How does an antibody grip a stretch of β-strand that mixes greasy side chains, charges of both signs and polar backbone, with a helix alongside? That was the problem posed by our target, a HicB-like antitoxin domain-containing protein.

The target sequence was: MKFKVMLEPSEEGGFTVFVPSLPGCISEGDTLEEALKNIREAIELYLEPVEDDYIVHDKVIVRELEL

The starting antibody Fv was: VH: QVQLVQSGAEVKKPGASVKVSCKASGYISEFMVINWVRQAPGQGLEWMGWIYLLRGSADYAQKVQGRVTMTADTSTSTAYMDLRSLRSDDTAVYYCARMDYAAVIVAMDVWGQGTTVTVSS VL: DIVMTQTPLSLSVTPGQPASISCKSSQSLDDDLIAGSLYWYLQKPGQPPQLLIYEISNRFSGVPDRFSGSGSGTDFTLKISRVEAEDVGIYYCMQIMLNRLTFGQGTKVEIK

Here is the predicted structure of the unmutated complex.
């Protein structure tokens, strides 16, 4: 599954990464490599099924994506 | 419907600066950027960078890093590209183009009319 | 940054005949999770560029079905099944990886 991301360079030299299609899926890192690693982990967590019947308010029906 | 209107043609001398404006009309989303793309006479398209219209953050192509500043005025929905220390090889048509990373189709789908900048001694 | 290489740089086509333009990237545009994209633009004489194909193979609104895009990895192709007079101009491929963009050199398409 593939996602569009927006990279925002920080004045401190790092990056903030947004996933516009996944509201609230945001990460940051001190280097580009770290920021990309962190957003991959954040996306995976965002899309993980919730065990049992807990509230699933962050789970979104994702269309036109490959997972 | 988004439209992009750019400022008029500029003639500059080497060493001067130029500031081109790009006014967006219509709906502006949180993840909309304005890309700046230039085209020297008889040459291809060259990406210069982008700016978030509402956030003001920007990123630049390596070739122009250090000479360009992109800014935005959120009250007028206008993006600016300021290119300093002009050289004759900066002579080009400068385009702005919107890309909305939150849209269904993420592409440079709307372009400004272009601004001709001539740098001559 | 990623270099995009187009071939041919110039193409002269008899009306009604097919045309094919190749675009090669210096790095793979594939990623398992984070999307890179390949686009095709047409610049008609005296006009700004206009979008033809987004995300490798999708025709933008109003683009005739004689235009098709294909490819993966580093190799991408734009095909025009039957060239018409209105198709004259310069065709550019463009990539986006990690919000950084590069264009190919352009392919000028003319009618014989």
């Amino acid at each position: 599954m593939k996602f569009k991301v927006m990279l925002e360079p920080s004045e401190e030299g790092g990056f903030t990464v947004f996933v516009p299609s996944l509201p609230g899926c945001i990460s940051e890192g001190d280097t580009l490599e770290e920021a990309l690693k962190n957003i991959r982990e954040a996306i995976e967590l965002y899309l993980e099924p919730v065990e049992d019947d807990y509230i699933v308010h962050d789970k979104v029906i994702v269309r036109e994506l490959e997972l | 419907q988004v439209q992009l209107v750019q400022s008029g043609a500029e003639v500059k001398k080497p060493g001067a600066s130029v500031k081109v404006s790009c006014k967006a009309s219509g709906y502006i989303s949180e993840f909309m950027v304005i890309n700046w793309v230039r085209q020297a006479p008889g040459q291809g398209l060259e990406w210069m960078g982008w700016i978030y219209l509402l956030r003001g953050s920007a990123d630049y192509a390596q070739k122009v890093q250090g000479r360009v500043t992109m800014t935005a005025d959120t009250s007028t929905s206008t993006a600016y590209m300021d290119l300093r220390s002009l050289r004759s090889d900066d002579t080009a048509v400068y385009y702005c183009a919107r890309m909305d990373y939150a849209a269904v189709i993420v592409a440079m789908d709307v372009w400004g009319q272009g601004t001709t900048v001539t740098v001559s001694s | 940054d990623i270099v995009m290489t187009q071939t041919p740089l110039s193409l002269s086509v008899t009306p009604g005949q097919p045309a094919s333009i190749s675009c090669k990237s210096s790095q793979s545009l594939d990623d398992d999770l984070i999307a890179g994209s390949l686009y095709w633009y047409l610049q008609k004489p005296g006009q700004p560029p206009q979008l033809l194909i987004y995300e490798i193979s999708n025709r933008f609104s109003g683009v005739p079905d004689r235009f098709s895009g294909s490819g993966s990895g580093t190799d991408f192709t734009l095909k025009i099944s039957r060239v018409e007079a209105e198709d004259v101009g310069i065709y550019y491929c463009m990539q986006i990886m990690l919000n950084r963009l590069t264009f190919g050199q352009g392919t000028k398409v003319e009618i014989k």

Every structure and outcome here was computed by modelling and comparing interfaces, and none was measured. Numbering runs sequentially along each chain; antibody residues carry VH or VL, and bare residues belong to the target. Each step edited the best design so far, the parent.

## Step 1: VH position 101

VH Y101->P ranked worse than the starting design and was dropped. The tyrosine in CDR-H3 had rested against M6, whereas the proline could not be placed reliably. Losing the ring or constraining the loop may have been responsible.

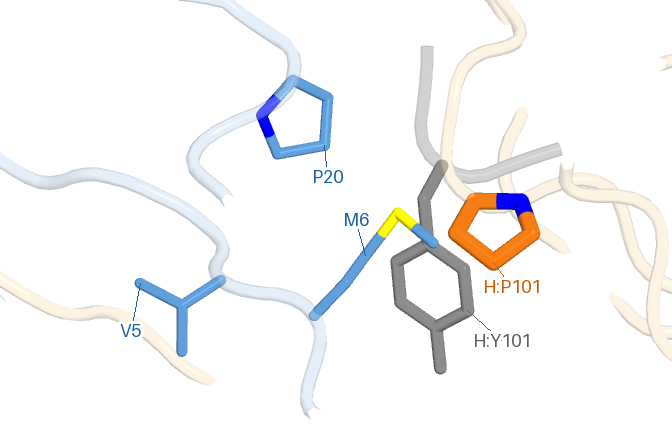
VH Y101->P is shown near V5, M6 and P20, with the old side chain gray, the new one orange and target residues blue. The close-ups each come from a single predicted structure, whose polar contacts are dashed; only those that persist from model to model count as bonds in the text.

## Step 2: VL positions 35 and 37

VL A35->D/S37->D was predicted to strengthen binding and became the parent. In CDR-L1, VL D35 stayed against K2 but lost alanine's backbone hydrogen bond with F3. VL D37 formed a salt bridge with K4, which serine had only grazed. Acids plausibly suited these lysines, though neither edit could be credited alone.

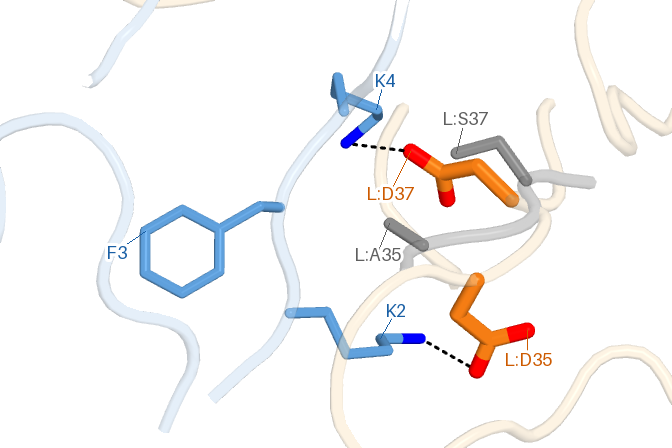
VL A35->D/S37->D is shown with K2, F3 and K4.

## Step 3: VH position 52

VH Y52->M outperformed the parent in silico and was kept. The CDR-H2 tyrosine had touched M6 and E8 and hydrogen-bonded to the L7 backbone; methionine retained only M6. Meanwhile, VH W50 settled against M6 and VH A102 against P20, so a more flexible side chain perhaps let other residues fit better.

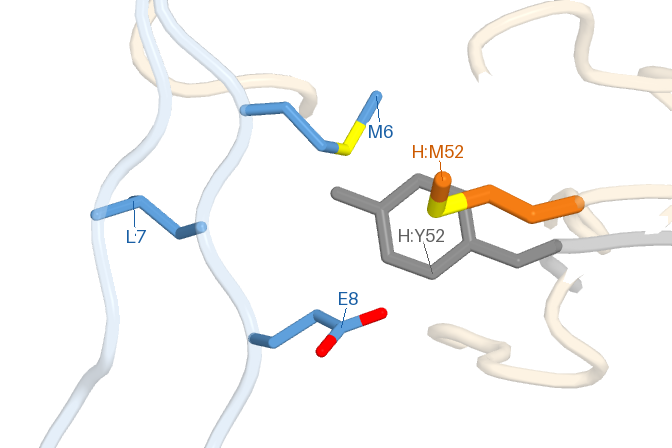
VH Y52->M appears beside M6, L7 and E8.

## Step 4: VL position 96

VL I96->E brought a predicted gain and was carried forward. Isoleucine in CDR-L3 had scarcely reached K4, while glutamate made a salt bridge with it. Elsewhere, VH V33 met M6, and VH Y101 and VH A102 left P20. More negative charge near K4 was the likeliest benefit.

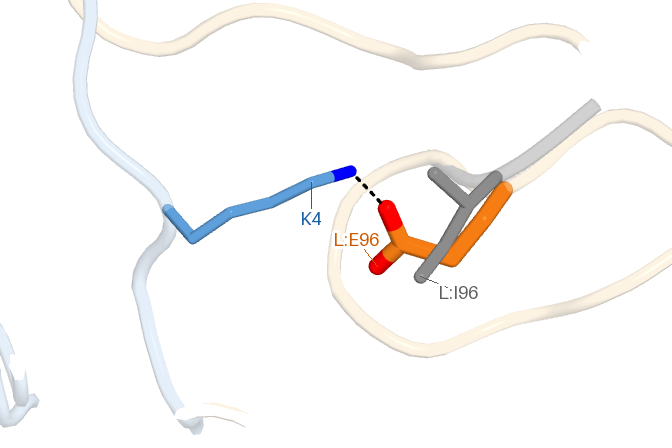
VL I96->E is drawn with K4.

## Step 5: VH position 31 and VL position 99

VH F31->M/VL N99->P ranked far worse, and the parent stood. Methionine in CDR-H1 preserved the contacts with M6, F18 and P20. In CDR-L3, asparagine had touched M6 and hydrogen-bonded to the backbone of V5 and L7, whereas proline merely leaned on L7. Suspicion fell on those lost bonds, although the pairing left the blame uncertain.

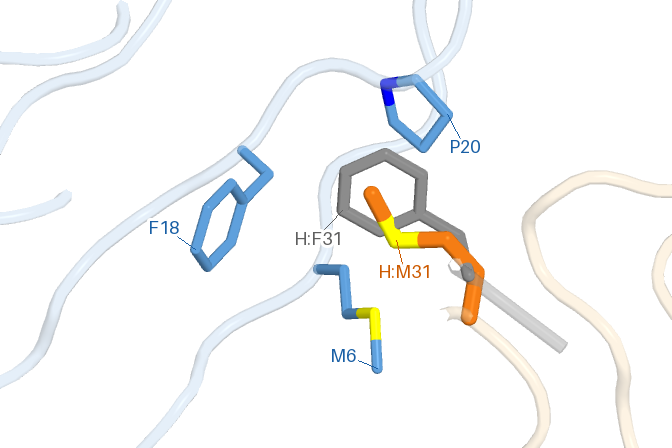
VH F31->M is shown among M6, F18 and P20.

## Step 6: VL position 99

VL N99->Q produced a large predicted loss and was discarded. Glutamine offered the same amide on a longer arm, keeping the hydrogen bond to L7 but missing V5. VH V33 and VH W50 also came off M6, and VH R55 off F18. The strand apparently required an amide at just the right reach.

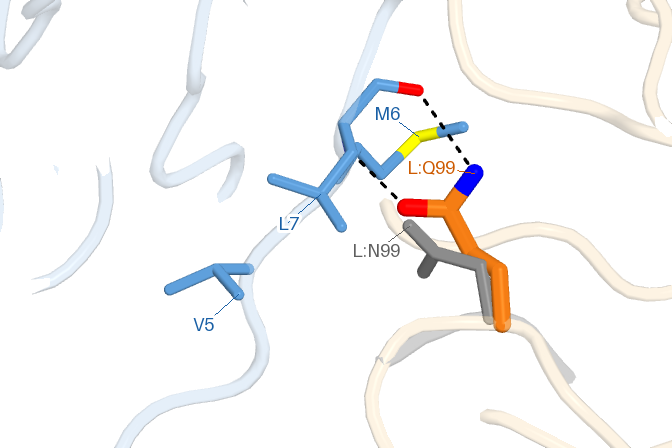
VL N99->Q appears alongside V5, M6 and L7.

## Step 7: VL positions 31 and 35

VL D31->Y/D35->Q ranked level with the parent and was not adopted. The aspartates had formed salt bridges with R40 and K2, respectively. In their place, tyrosine lay against L36, while glutamine stayed on K2 and made a backbone hydrogen bond with F3. The gains and losses may have cancelled.

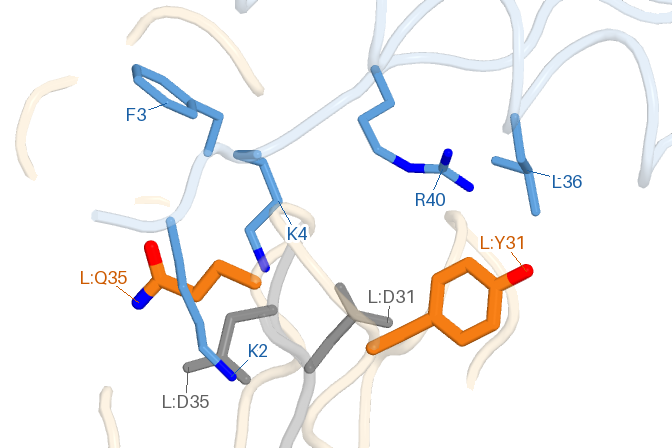
VL D31->Y/D35->Q is drawn with K2, F3, K4, L36 and R40.

## Step 8: VH position 31

VH F31->R was predicted to weaken binding, so phenylalanine stayed. Its ring had covered M6, F18 and P20, but arginine reached only F18, which VH R55 no longer touched. A charged group was probably a poor match for this nonpolar patch.

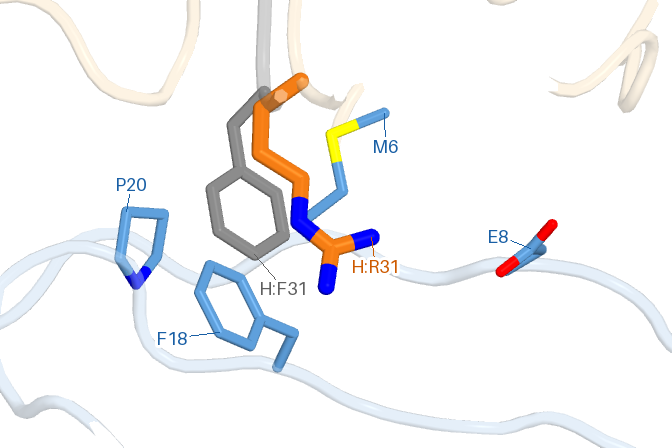
VH F31->R is shown near M6, E8, F18 and P20.

## Step 9: VH position 50

With VH W50->M, predicted binding hardly moved, and the parent remained. Tryptophan in CDR-H2 had pressed on M6, which methionine only brushed. The hydrogen bond from VH S57 to E8 and the contact of VL L98 with L7 also disappeared. The contacts did not explain this tolerance.

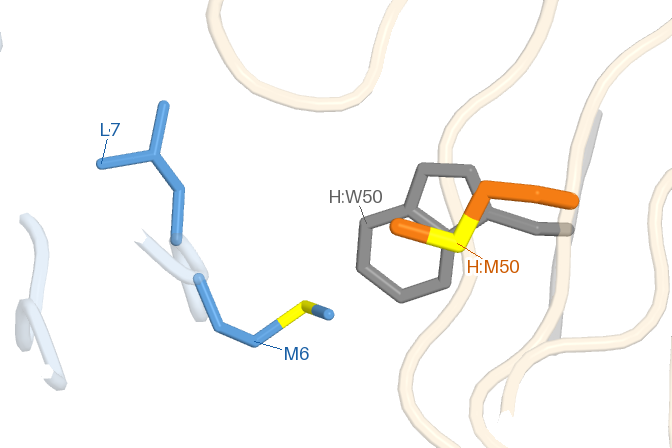
VH W50->M appears with M6 and L7.

## Step 10: VL position 99

VL N99->L underperformed badly in silico and was rejected. Leucine, close to asparagine in shape, still touched M6, but its side chain could not hydrogen-bond to V5 or L7. Some packing elsewhere on F3, M6 and F18 slipped too. Shape alone seemed insufficient here.

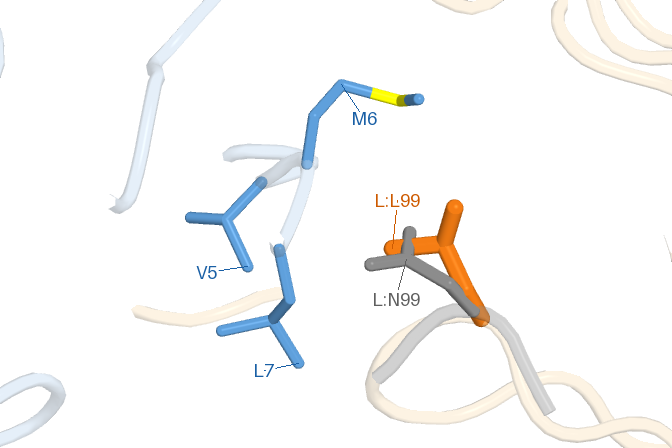
VL N99->L is drawn beside V5, M6 and L7.

## Step 11: VL position 33

VL L33->I made no clear difference to the ranking and was set aside. Leucine in CDR-L1 had nestled among F3, R40 and I43. Isoleucine packed only against I43 but preserved the backbone hydrogen bond with F3, which perhaps mattered more than the exact side-chain fit.

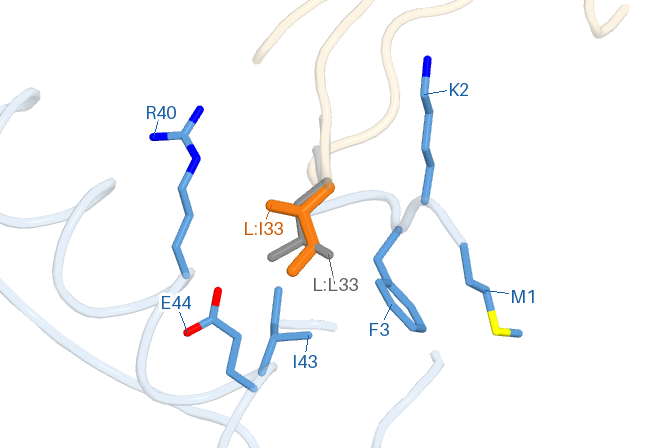
VL L33->I is shown with target residues including F3, R40 and I43.

## Step 12: VL position 33

VL L33->F roughly tied with the parent, which kept its leucine. Phenylalanine held the same backbone bond and lay against R40, I43 and E44. Nearby, K4 lost its salt bridge with VL D37 but gained a backbone hydrogen bond with VL D35. The position appeared to accept several hydrophobic shapes.

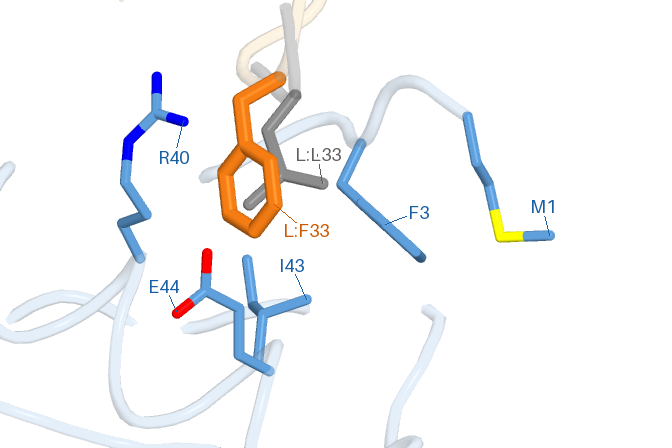
VL L33->F appears amid M1, F3, R40, I43 and E44.

## Step 13: VL position 96

VL E96->D was neutral in silico, and glutamate was retained. The shorter acid lost the salt bridge with K4 and found no lasting contact. However, VL D35 now paired with that lysine, suggesting that neighbouring acids could cover for one another.

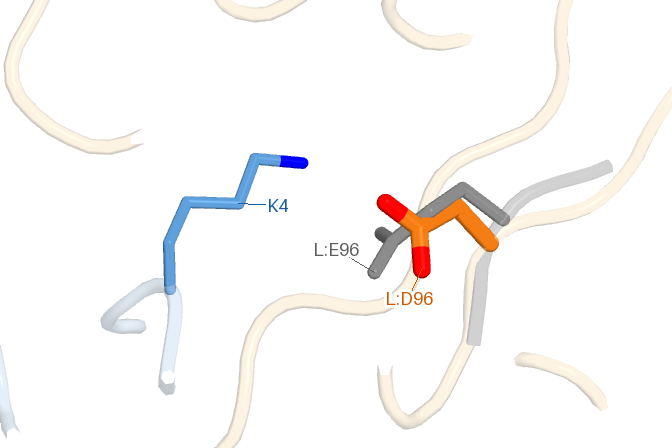
VL E96->D is shown next to K4.

## Step 14: VL position 36

VL G36->N ranked better and became the parent. Both residues only skimmed K4, but the adjacent VL D35 gained packing and a backbone hydrogen bond there. The benefit was probably indirect, with the replacement of a flexible glycine settling CDR-L1 against the target.

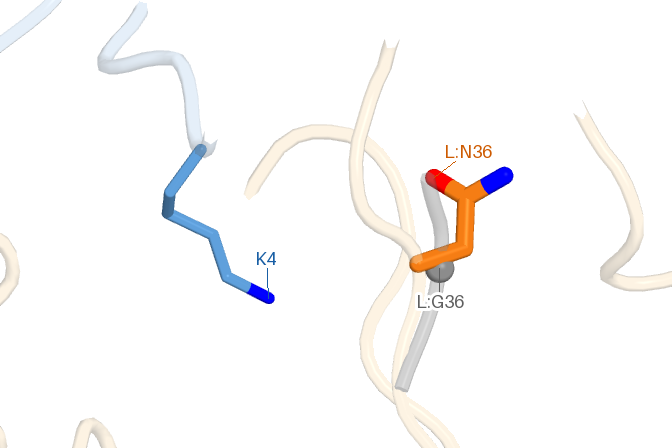
VL G36->N is drawn near K4.

## Step 15: VH position 106

VH V106->E left predicted binding about the same and was not kept. Like valine, glutamate in CDR-H3 lay against K4 without forming a salt bridge. With VL D37 and VL E96 already serving that lysine, another acid may have had little to add.

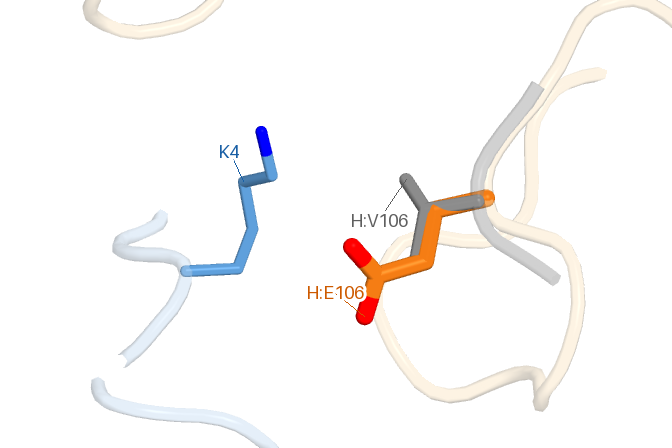
VH V106->E appears beside K4.

## Step 16: VL positions 35 and 99

VL D35->G/N99->I was predicted to weaken binding sharply, and neither edit survived. Glycine kept the backbone hydrogen bonds with F3 and K4 but gave up packing against K2, F3 and K4. Isoleucine touched M6 and L7 without asparagine's hydrogen bonds. That loss echoed the earlier replacements of VL N99, though glycine could also have contributed.

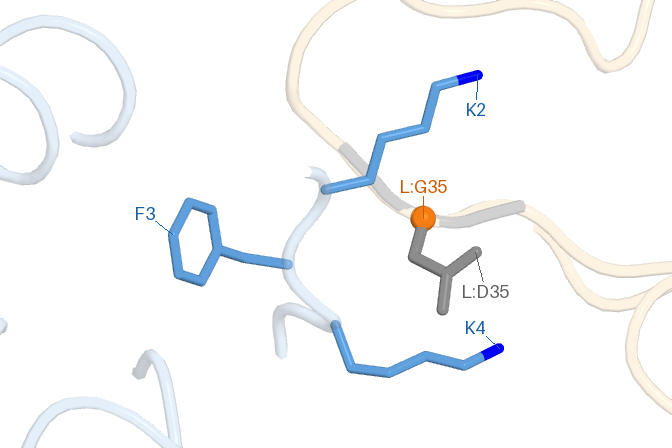
VL D35->G is shown alongside K2, F3 and K4.

## Step 17: VH position 33

VH V33->W ranked worse and was dropped. Tryptophan in CDR-H1 touched M6 as valine had, but VH W50 lost M6, VH F31 lost F18, and VL D35 lost its backbone bond with K4. The bulky ring likely crowded its neighbours.

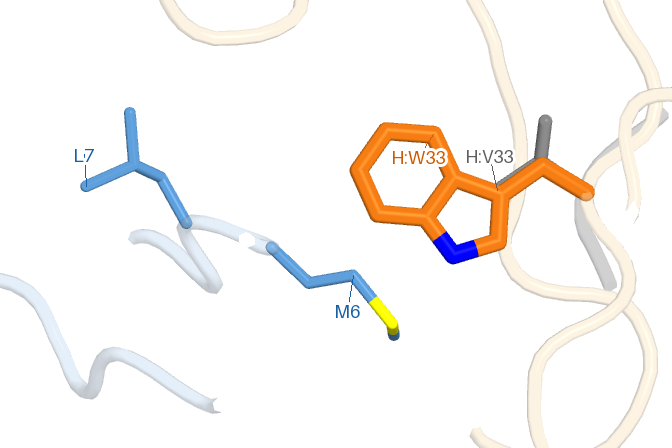
VH V33->W is drawn with M6 and L7.

## What the predictions favored

The best design combined VH Y52->M with VL A35->D/G36->N/S37->D/I96->E. It ranked far better than the start, and its interface was modelled with confidence.

Its sequence was: VH: QVQLVQSGAEVKKPGASVKVSCKASGYISEFMVINWVRQAPGQGLEWMGWIMLLRGSADYAQKVQGRVTMTADTSTSTAYMDLRSLRSDDTAVYYCARMDYAAVIVAMDVWGQGTTVTVSS VL: DIVMTQTPLSLSVTPGQPASISCKSSQSLDDDLIDNDLYWYLQKPGQPPQLLIYEISNRFSGVPDRFSGSGSGTDFTLKISRVEAEDVGIYYCMQEMLNRLTFGQGTKVEIK

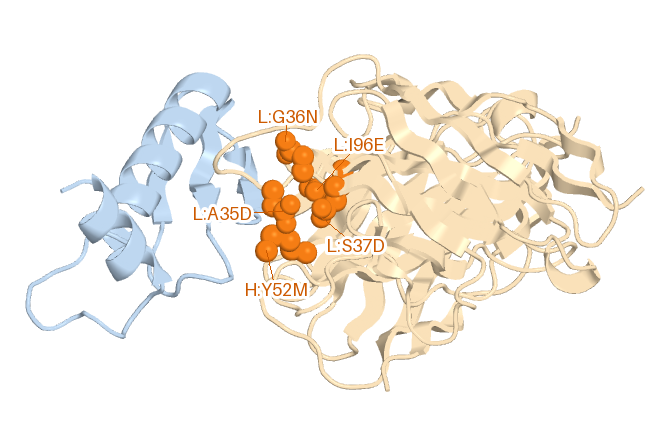
The whole final complex is shown with the target pale blue, the binder pale orange and side chains that differ from the start as orange spheres.

So what did this target want? Most clearly, the predictions favored the short amide of VL N99, hydrogen-bonded to the backbone of V5 and L7; every design replacing it ranked far worse. They also favored acids facing the basic residues, with VL D37 and VL E96 at K4, and VL D31 and VL D32 at R40. VL L33 and VL D35 bonded to F3 through their backbones, with asparagine preferred over glycine at VL position 36 and some hydrophobic latitude at VL position 33.

Around M6, F18 and P20, the preference was for well-fitted, largely nonpolar side chains: rings at VH F31 and VH Y101, a small VH V33 and a flexible VH M52. Beside them, VH R55 and VH S57 supplied polar partners for E8. The things to avoid, by these predictions, were lengthening or removing the amide of VL N99, proline at VH position 101, arginine at VH position 31, and a bulky ring at VH position 33.